The surface this binder covers, on an N-acetyltransferase from Gammaproteobacteria, has two parts: a helix rich in acidic side chains, and a neighbouring patch of strands and loops where aromatic and charged residues mix. The binder is a miniprotein of 69 residues.

Target sequence: MTALFSETTTIETSRLLLRPLYRDDAPALFAFMSDPVVMRFWNHPPWQQIEQAHDAIDEYWSALCAGQYMKLGLKVKESGELIGTCVLFNLEIDSKRAEIGYCLAASAQGKGYMTEALSALRDFAFETAGLSRLEAEIDPRNVASARSLERLGFTQEGLLKQRWIVGGEVSDSALYGLLAARR

Starting binder: MFRHRKTPEELERMARIVVERIFEEIRETGDTDPEEWRRYLDRRIKYYSEEERRKIRKIFREFLARYLA

Co-folded model of the target and the binder:
């Protein structure tokens, strides 16, 4: 099986360059991954040490080179600012499906960046990588993410009660799916 | 916003990356005392989950054994 992506994979949109995370990204990555507002509905607590960002960037690079999953940084072309990440993961190559994930810094929210980035990742997944189905899992209380997924064509396919316990807080998961257009 | 759960293979990869970085950090200090290396490890990984820390410690011991052999 030929790899669906590599360490040279980039995706360009009108305002963003989606590209692998580099070591120099650690401060920006840490800034939003340590923000409890950003991390409110995640399945792990916010980061507390810069070393977690350094470790994560090396892990993301290793996974990318191995074809295991692809995590890309969202870089604003005009300012050079890293404002978030997106990921294509949980690959099931024989079934032509994967999951997507995303994160956006609080200061970048409400500007259409998430829809722009995820539209490009969706198109890459269906058109370049040859997948036929994408999945996403969110906390159903995260209304903004639900709306973004629905705008992209995802529909909710399930609800898993008490799916996660993070910091003692129990939460459900809403499962979303999206199919590539038929030929 | 996403909920990525690491598979066993992803957990192993993360742990090996963390251990490799820790050895690089130790090497940069010039410290040669294995007792100090263990103390550094504990401080360095304290914000990882219990499951993550157990995996990291296991791999650290494996690397240490090969390093000292």
């Amino acid at each position: 099986m030929t790899a669906l992506f590599s360490e040279t994979t980039t995706i360009e949109t009108s305002r963003l360059l989606l590209r692998p995370l580099y070591r120099d990204d650690a401060p920006a990555l840490f800034a939003f991954m340590s923000d409890p507002v950003v991390m409110r509905f995640w399945n792990h607590p916010p980061w507390q040490q810069i070393e977690q960002a350094h470790d994560a960037i090396d892990e993301y690079w290793s996974a990318l080179c191995a074809g295991q999953y692809m995590k890309l940084g969202l870089k604003v072309k005009e300012s050079g600012e890293l404002i978030g990440t997106c990921v294509l993961f949980n690959l099931e190559i024989d079934s032509k499906r994967a999951e997507i994930g995303y994160c956006l810094a609080a200061s970048a929210q409400g500007k259409g960046y998430m829809t722009e980035a995820l539209s490009a990742l969706r198109d890459f997944a269906f058109e370049t990588a040859g997948l036929s189905r994408l999945e996403a899992e969110i906390d159903p209380r995260n209304v903004a993410s639900a709306r973004s997924l629905e705008r992209l064509g995802f529909t909710q396919e399930g609800l898993l009660k008490q799916r996660w316990i993070v910091g003692g807080e129990v939460s459900d998961s809403a499962l979303y799916g999206l199919l590539a257009a038929r030929r | 916003m996403f909920r990525h759960r690491k598979t066993p293979e992803e957990l192993e990869r993360m742990a090996r990356i963390v251990v490799e970085r820790i050895f690089e950090e130790i090497r940069e200090t010039g410290d040669t005392d294995p007792e100090e290396w263990r103390r550094y490890l504990d401080r360095r990984i304290k914000y990882y989950s219990e499951e993550e820390r157990r995996k990291i410690r296991k791999i650290f011991r494996e690397f240490l054994a090969r390093y000292l052999a």

Every structure and binding verdict here comes from computation, not experiment. Each variant is made from the incumbent, the best design so far, and residues belong to the binder unless assigned to the target.

Problem. Is complex formation favoured or disfavoured by p.Ile17Thr with p.Tyr48Phe?

Solution. Strongly disfavoured, in the prediction. Ile17, on the first helix, rests against target Asp58 and Glu59, while loop residue Tyr48 hydrogen-bonds to target Asp55. Threonine offers less nonpolar surface, and phenylalanine lacks the bonding hydroxyl. Either loss could explain why the variant cannot be placed reliably.

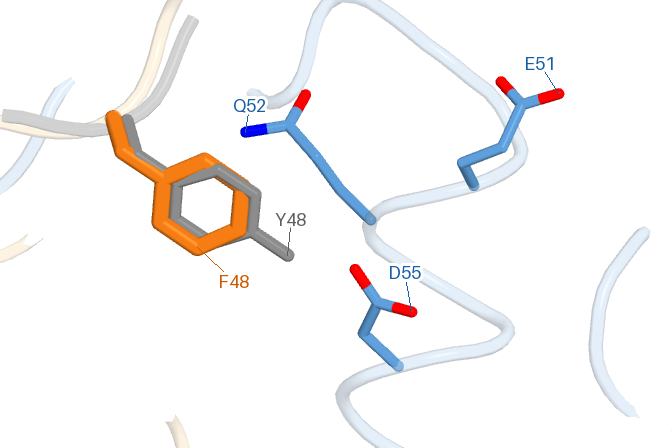
Mutation p.Tyr48Phe near target Glu51, Gln52 and Asp55, with the old side chain gray, the new one orange and target residues blue. Each close-up shows one of several predicted models, with close polar atoms joined by dashes; only those that persist from model to model count as bonds in the text.

Problem. Would p.Lys6Phe with p.Tyr48Arg likely compromise the binder's hold?

Solution. Yes, severely, as modelled. Phenylalanine cannot keep the salt bridge from loop residue Lys6 to target Glu59. Arginine might suit the acidic surroundings, but it removes the Tyr48 ring from target Gln52. No credible complex emerges to separate these effects.

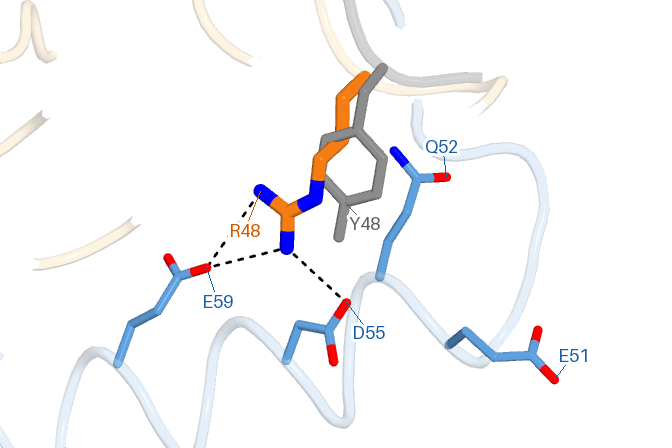
Mutation p.Tyr48Arg with target Glu51, Gln52, Asp55 and Glu59.

Problem. Should we expect p.Met1Ile with p.Arg5Gln to leave binding intact, or change it?

Solution. Expect a large change for the worse. In the binder's N-terminal tail, Met1 lies against target Trp42, Tyr102 and Asn142, and Arg5 against target Trp164. Branched isoleucine or shorter, neutral glutamine may fit poorly, though the variant's placement is too uncertain to tell.

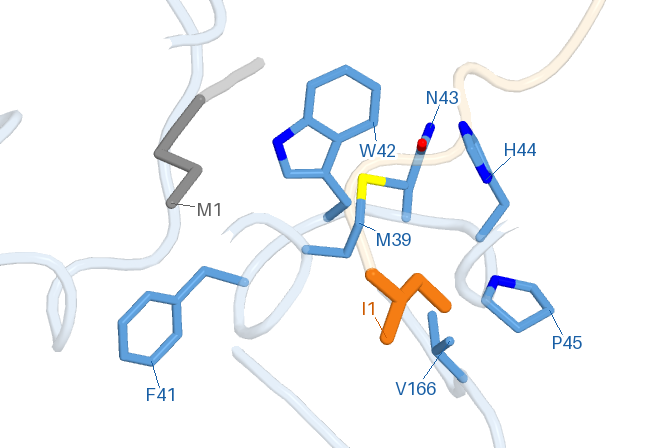
Mutation p.Met1Ile near target Phe41, Trp42 and Asn43.

Problem. What is the binding consequence of p.Phe2Leu with p.Arg43Leu?

Solution. Greatly reduced predicted binding. Phe2 sits among target Trp42, Val87, Phe89, Gly101 and Tyr102, whereas Arg43, on the second helix, only grazes target Gln49. Reshaping the tail or removing positive charge could each matter, but there is no dependable structure to inspect.

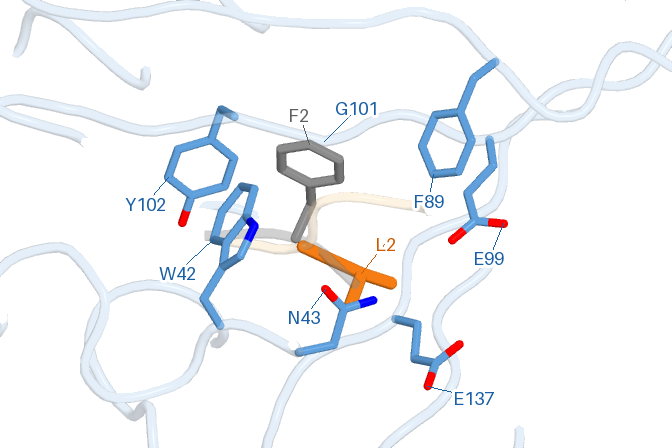
Mutation p.Phe2Leu with target Trp42, Phe89 and Tyr102.

Problem. In what direction, if any, would p.Met14Phe with p.Arg61Lys move binding?

Solution. Upward, by prediction, and this variant becomes the incumbent. Phe14, on the first helix, leans on target Glu59 as methionine does, perhaps with a broader, more rigid face. Position 61, on the third helix, makes no lasting contact with either side chain. Meanwhile, Phe2 loses target Gly101 and Tyr102, and Lys6 loses its salt bridge, so the contacts leave the gain unexplained.

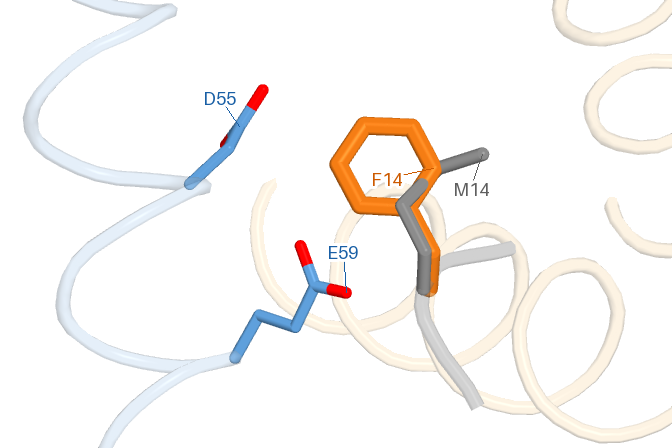
Mutation p.Met14Phe beside target Asp55 and Glu59.

Problem. Does p.Lys6Met with p.Ile17Ser weaken binding?

Solution. Yes, predicted binding falls sharply, and no trustworthy arrangement remains. Lys6 now only brushes target Glu59, so suspicion leans toward small, polar serine replacing Ile17 against target Asp58 and Glu59, although the lost charge may also count.

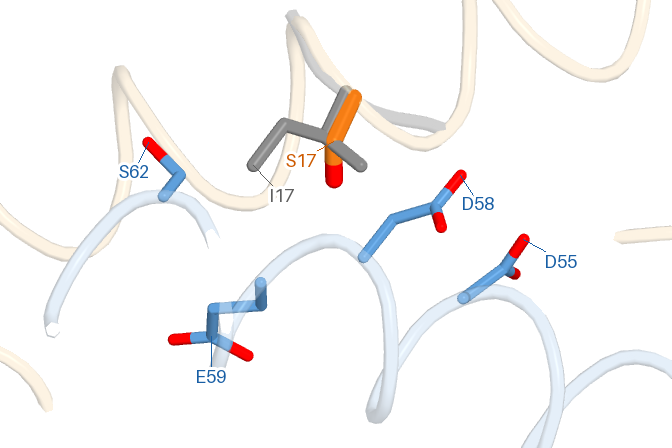
Mutation p.Ile17Ser near target Asp58, Glu59 and Ser62.

Problem. Is complex formation favoured or disfavoured by p.Ile17Ala with p.Arg43Glu?

Solution. Heavily disfavoured in the model, which cannot settle on a complex. Alanine suits a helix but may be too short to cover target Asp58 and Glu59. Glutamate at position 43, near target Gln49, also adds negative charge beside an acidic surface.

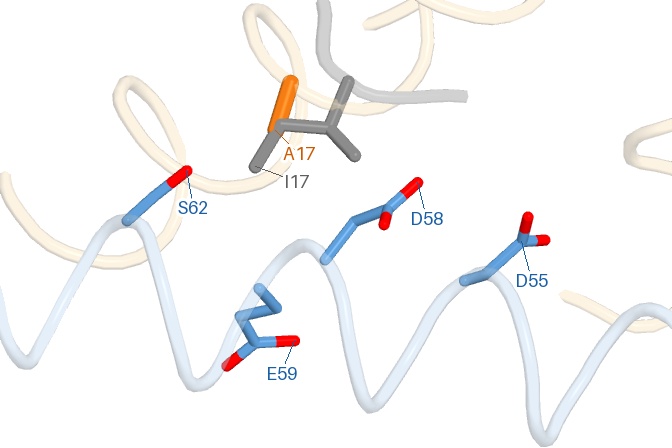
Mutation p.Ile17Ala with target Asp55, Asp58, Glu59 and Ser62.

Problem. Would p.Arg3Asp with p.Phe14Leu likely compromise the hold?

Solution. Yes, the computed hold is far weaker. Arg3 forms a salt bridge with target Asp139 and hydrogen-bonds to target Ser171 and the Phe41 backbone. Oppositely charged Asp3 pairs instead with target Lys71 and bonds to target Asn43 and His44. The binder shifts, Phe2 leaves target Val87 and Phe89, and Leu14 scarcely reaches target Asp55 and Glu59. New contacts, it seems, need not repay those lost.

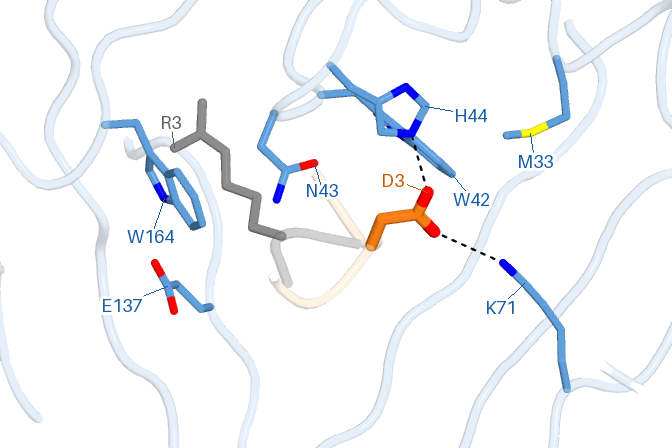
Mutation p.Arg3Asp among target Trp42, Asn43, His44 and Lys71.

Problem. Should we expect p.Phe2Tyr with p.Arg44Ala to leave binding intact, or change it?

Solution. The predicted change is much for the worse, with no reliable docking. Tyrosine adds a hydroxyl where Phe2 meets the nonpolar target residues Trp42, Val87 and Phe89. Alanine removes the salt bridge from Arg44, on the second helix, to target Asp55. Either could be responsible.

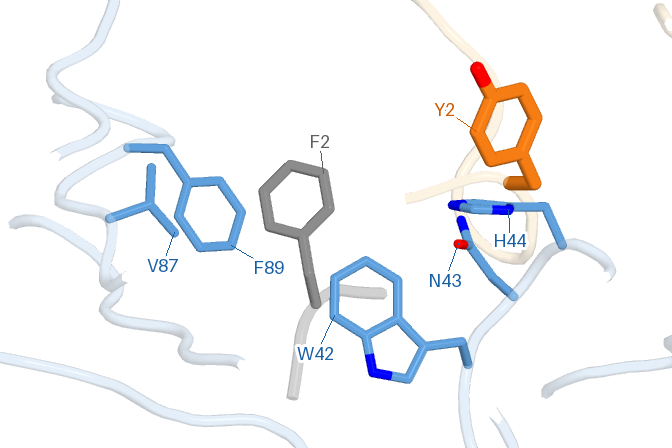
Mutation p.Phe2Tyr near target Trp42, Val87 and Phe89.

Problem. How would you summarise the binding consequence of p.Arg13Ile with p.Arg21Asn?

Solution. Reduced binding, as computed. Both positions lie on the first helix. Isoleucine cannot make the hydrogen bonds of Arg13 to target Ser62 and Gln68. Neutral Asn21 still reaches target Asp55 and Asp58, but with hydrogen bonds replacing salt bridges. Phe2 also loses target Phe89, and the restored bridge from Lys6 to target Glu59 apparently does not compensate.

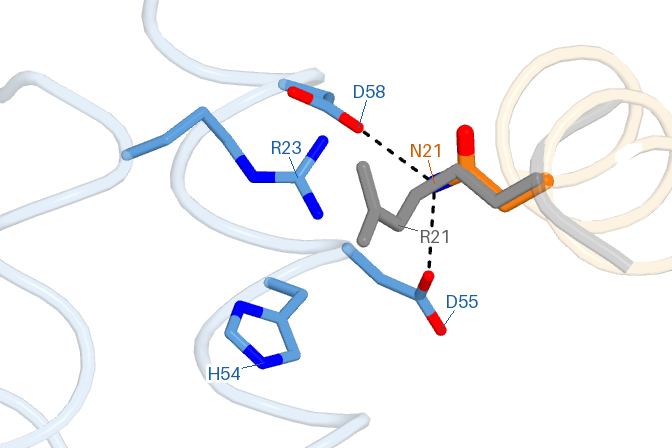
Mutation p.Arg21Asn with target Arg23, His54, Asp55 and Asp58.

Problem. In what direction, if any, would p.Phe14Met with p.Arg21Asp move binding?

Solution. Steeply downward in the prediction, leaving no convincing complex. Methionine already serves against target Glu59 in the starting design, which points toward Asp21. It probably turns attraction to target Asp55 and Asp58 into repulsion, outweighing any relief from removing a positive charge near target Arg23.

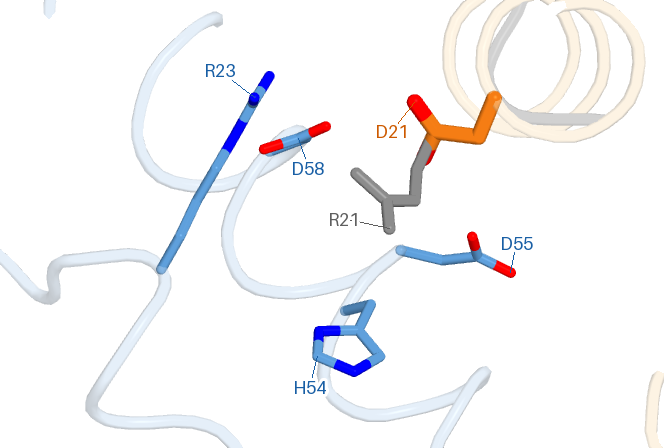
Mutation p.Arg21Asp near target Arg23, Asp55 and Asp58.

Problem. Does p.Glu10Asn with p.Arg21Asp weaken binding?

Solution. Yes, modelled binding is far poorer, and the binder's position is unresolved. Shortening Glu10, on the first helix, may cost its contact with target Gln68. Still, a similar result with a different partner mutation strengthens the case against Asp21.

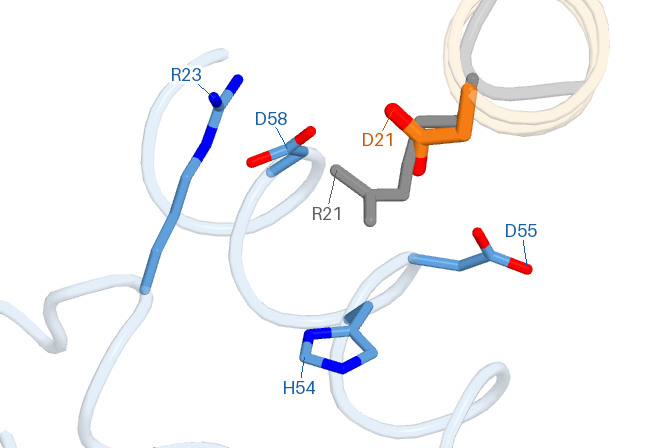
Mutation p.Arg21Asp beside target His54, Asp55 and Asp58.

Problem. Is complex formation favoured or disfavoured by p.Phe2Ala with p.Ile17Val?

Solution. Favoured, by prediction, and both mutations enter the incumbent. Ala2 gives up the ring's contacts with target Trp42, Val87 and Phe89, and lies against target Gly101 and Tyr102, bonding to the latter backbone to backbone. Met1 gains target Cys103 and Ser145, and Arg3 gains target Trp42. A small side chain may let the tail settle along the target strand. Val17, still branched and nonpolar, keeps its contacts with target Asp58 and Glu59. Neither mutation is tested alone, so the credit belongs to the pair.

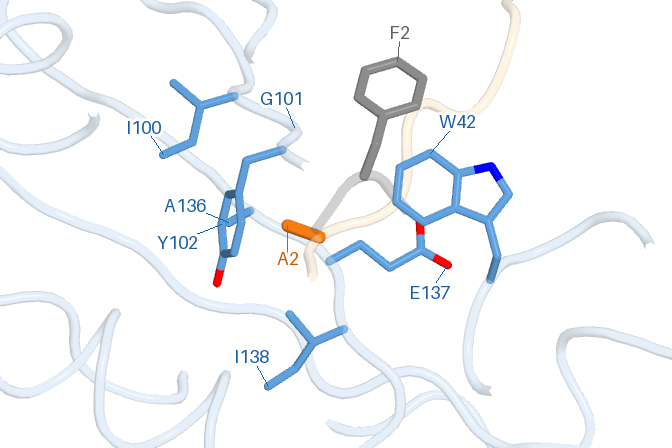
Mutation p.Phe2Ala with target Trp42, Gly101 and Tyr102.

Problem. Would p.Glu24Asp with p.Ser49Thr likely compromise the hold?

Solution. Unlikely; the predicted hold is about the same, and the incumbent stays. Both changes are conservative. Position 24, on the first helix, has no stable target partner before or after, and loop residue Thr49 adds only a glancing touch on target His44 and Pro45.

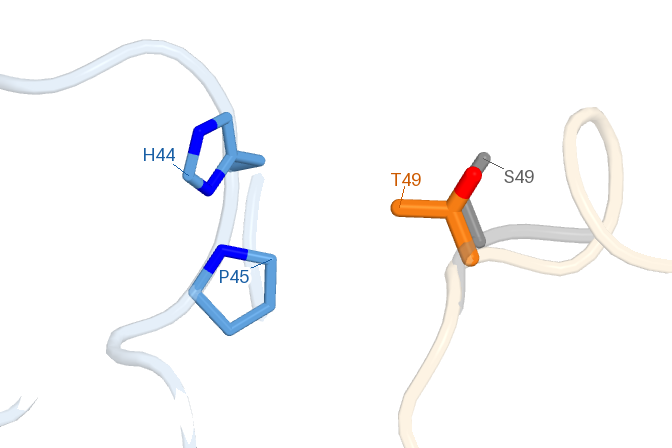
Mutation p.Ser49Thr near target His44 and Pro45.

Problem. Should we expect p.Glu28Ala with p.Asp42Glu to leave binding intact, or change it?

Solution. Expect it to stay essentially intact; neither mutation is kept. These positions, on the first and second helices, make no persistent target contact in either form, which probably explains the indifference.

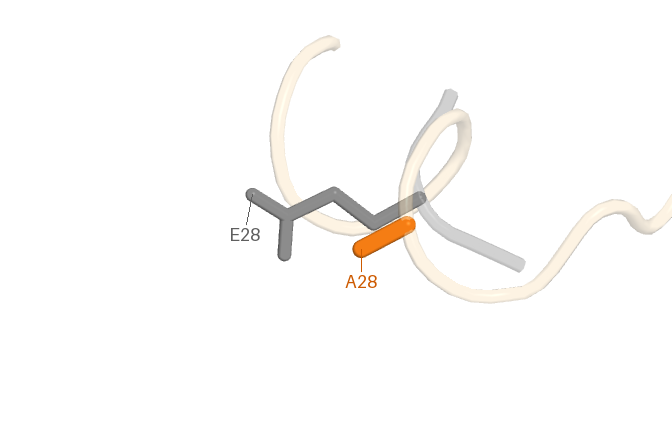
Mutation p.Glu28Ala, with no target residue close enough to draw.

The best design overall carries p.Phe2Ala, p.Met14Phe, p.Ile17Val and p.Arg61Lys. Its interface is modelled with confidence, and it is predicted to bind better than the starting design.

Final binder: MARHRKTPEELERFARVVVERIFEEIRETGDTDPEEWRRYLDRRIKYYSEEERRKIRKIFKEFLARYLA

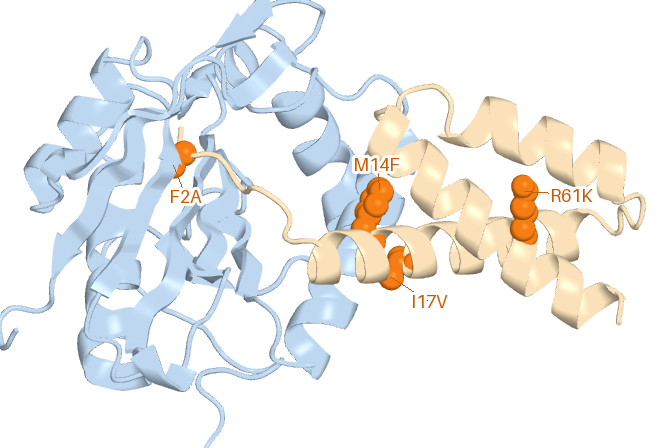
The final complex, with the target pale blue, the binder pale orange and the side chains changed from the start as orange spheres.

What, then, does this target want? On its strands and loops, the predictions favour a closely fitted tail: Met1, a small residue at position 2 whose backbone pairs with target Tyr102, Arg3 bridging to target Glu137 and Asp139, and Arg5 to target Glu99 and Glu137.

Along the acidic helix, they favour positive charge at Lys6, Arg21 and Arg44, hydrogen-bond donors at Arg13 and Tyr48, and nonpolar packing from Phe14 and a branched valine or isoleucine at position 17.

They argue against acidic residues at positions 3 and especially 21, against alanine or polar residues at 17, and more tentatively against leucine or tyrosine at 2. Since every variant pairs two mutations, each of these preferences remains an inference.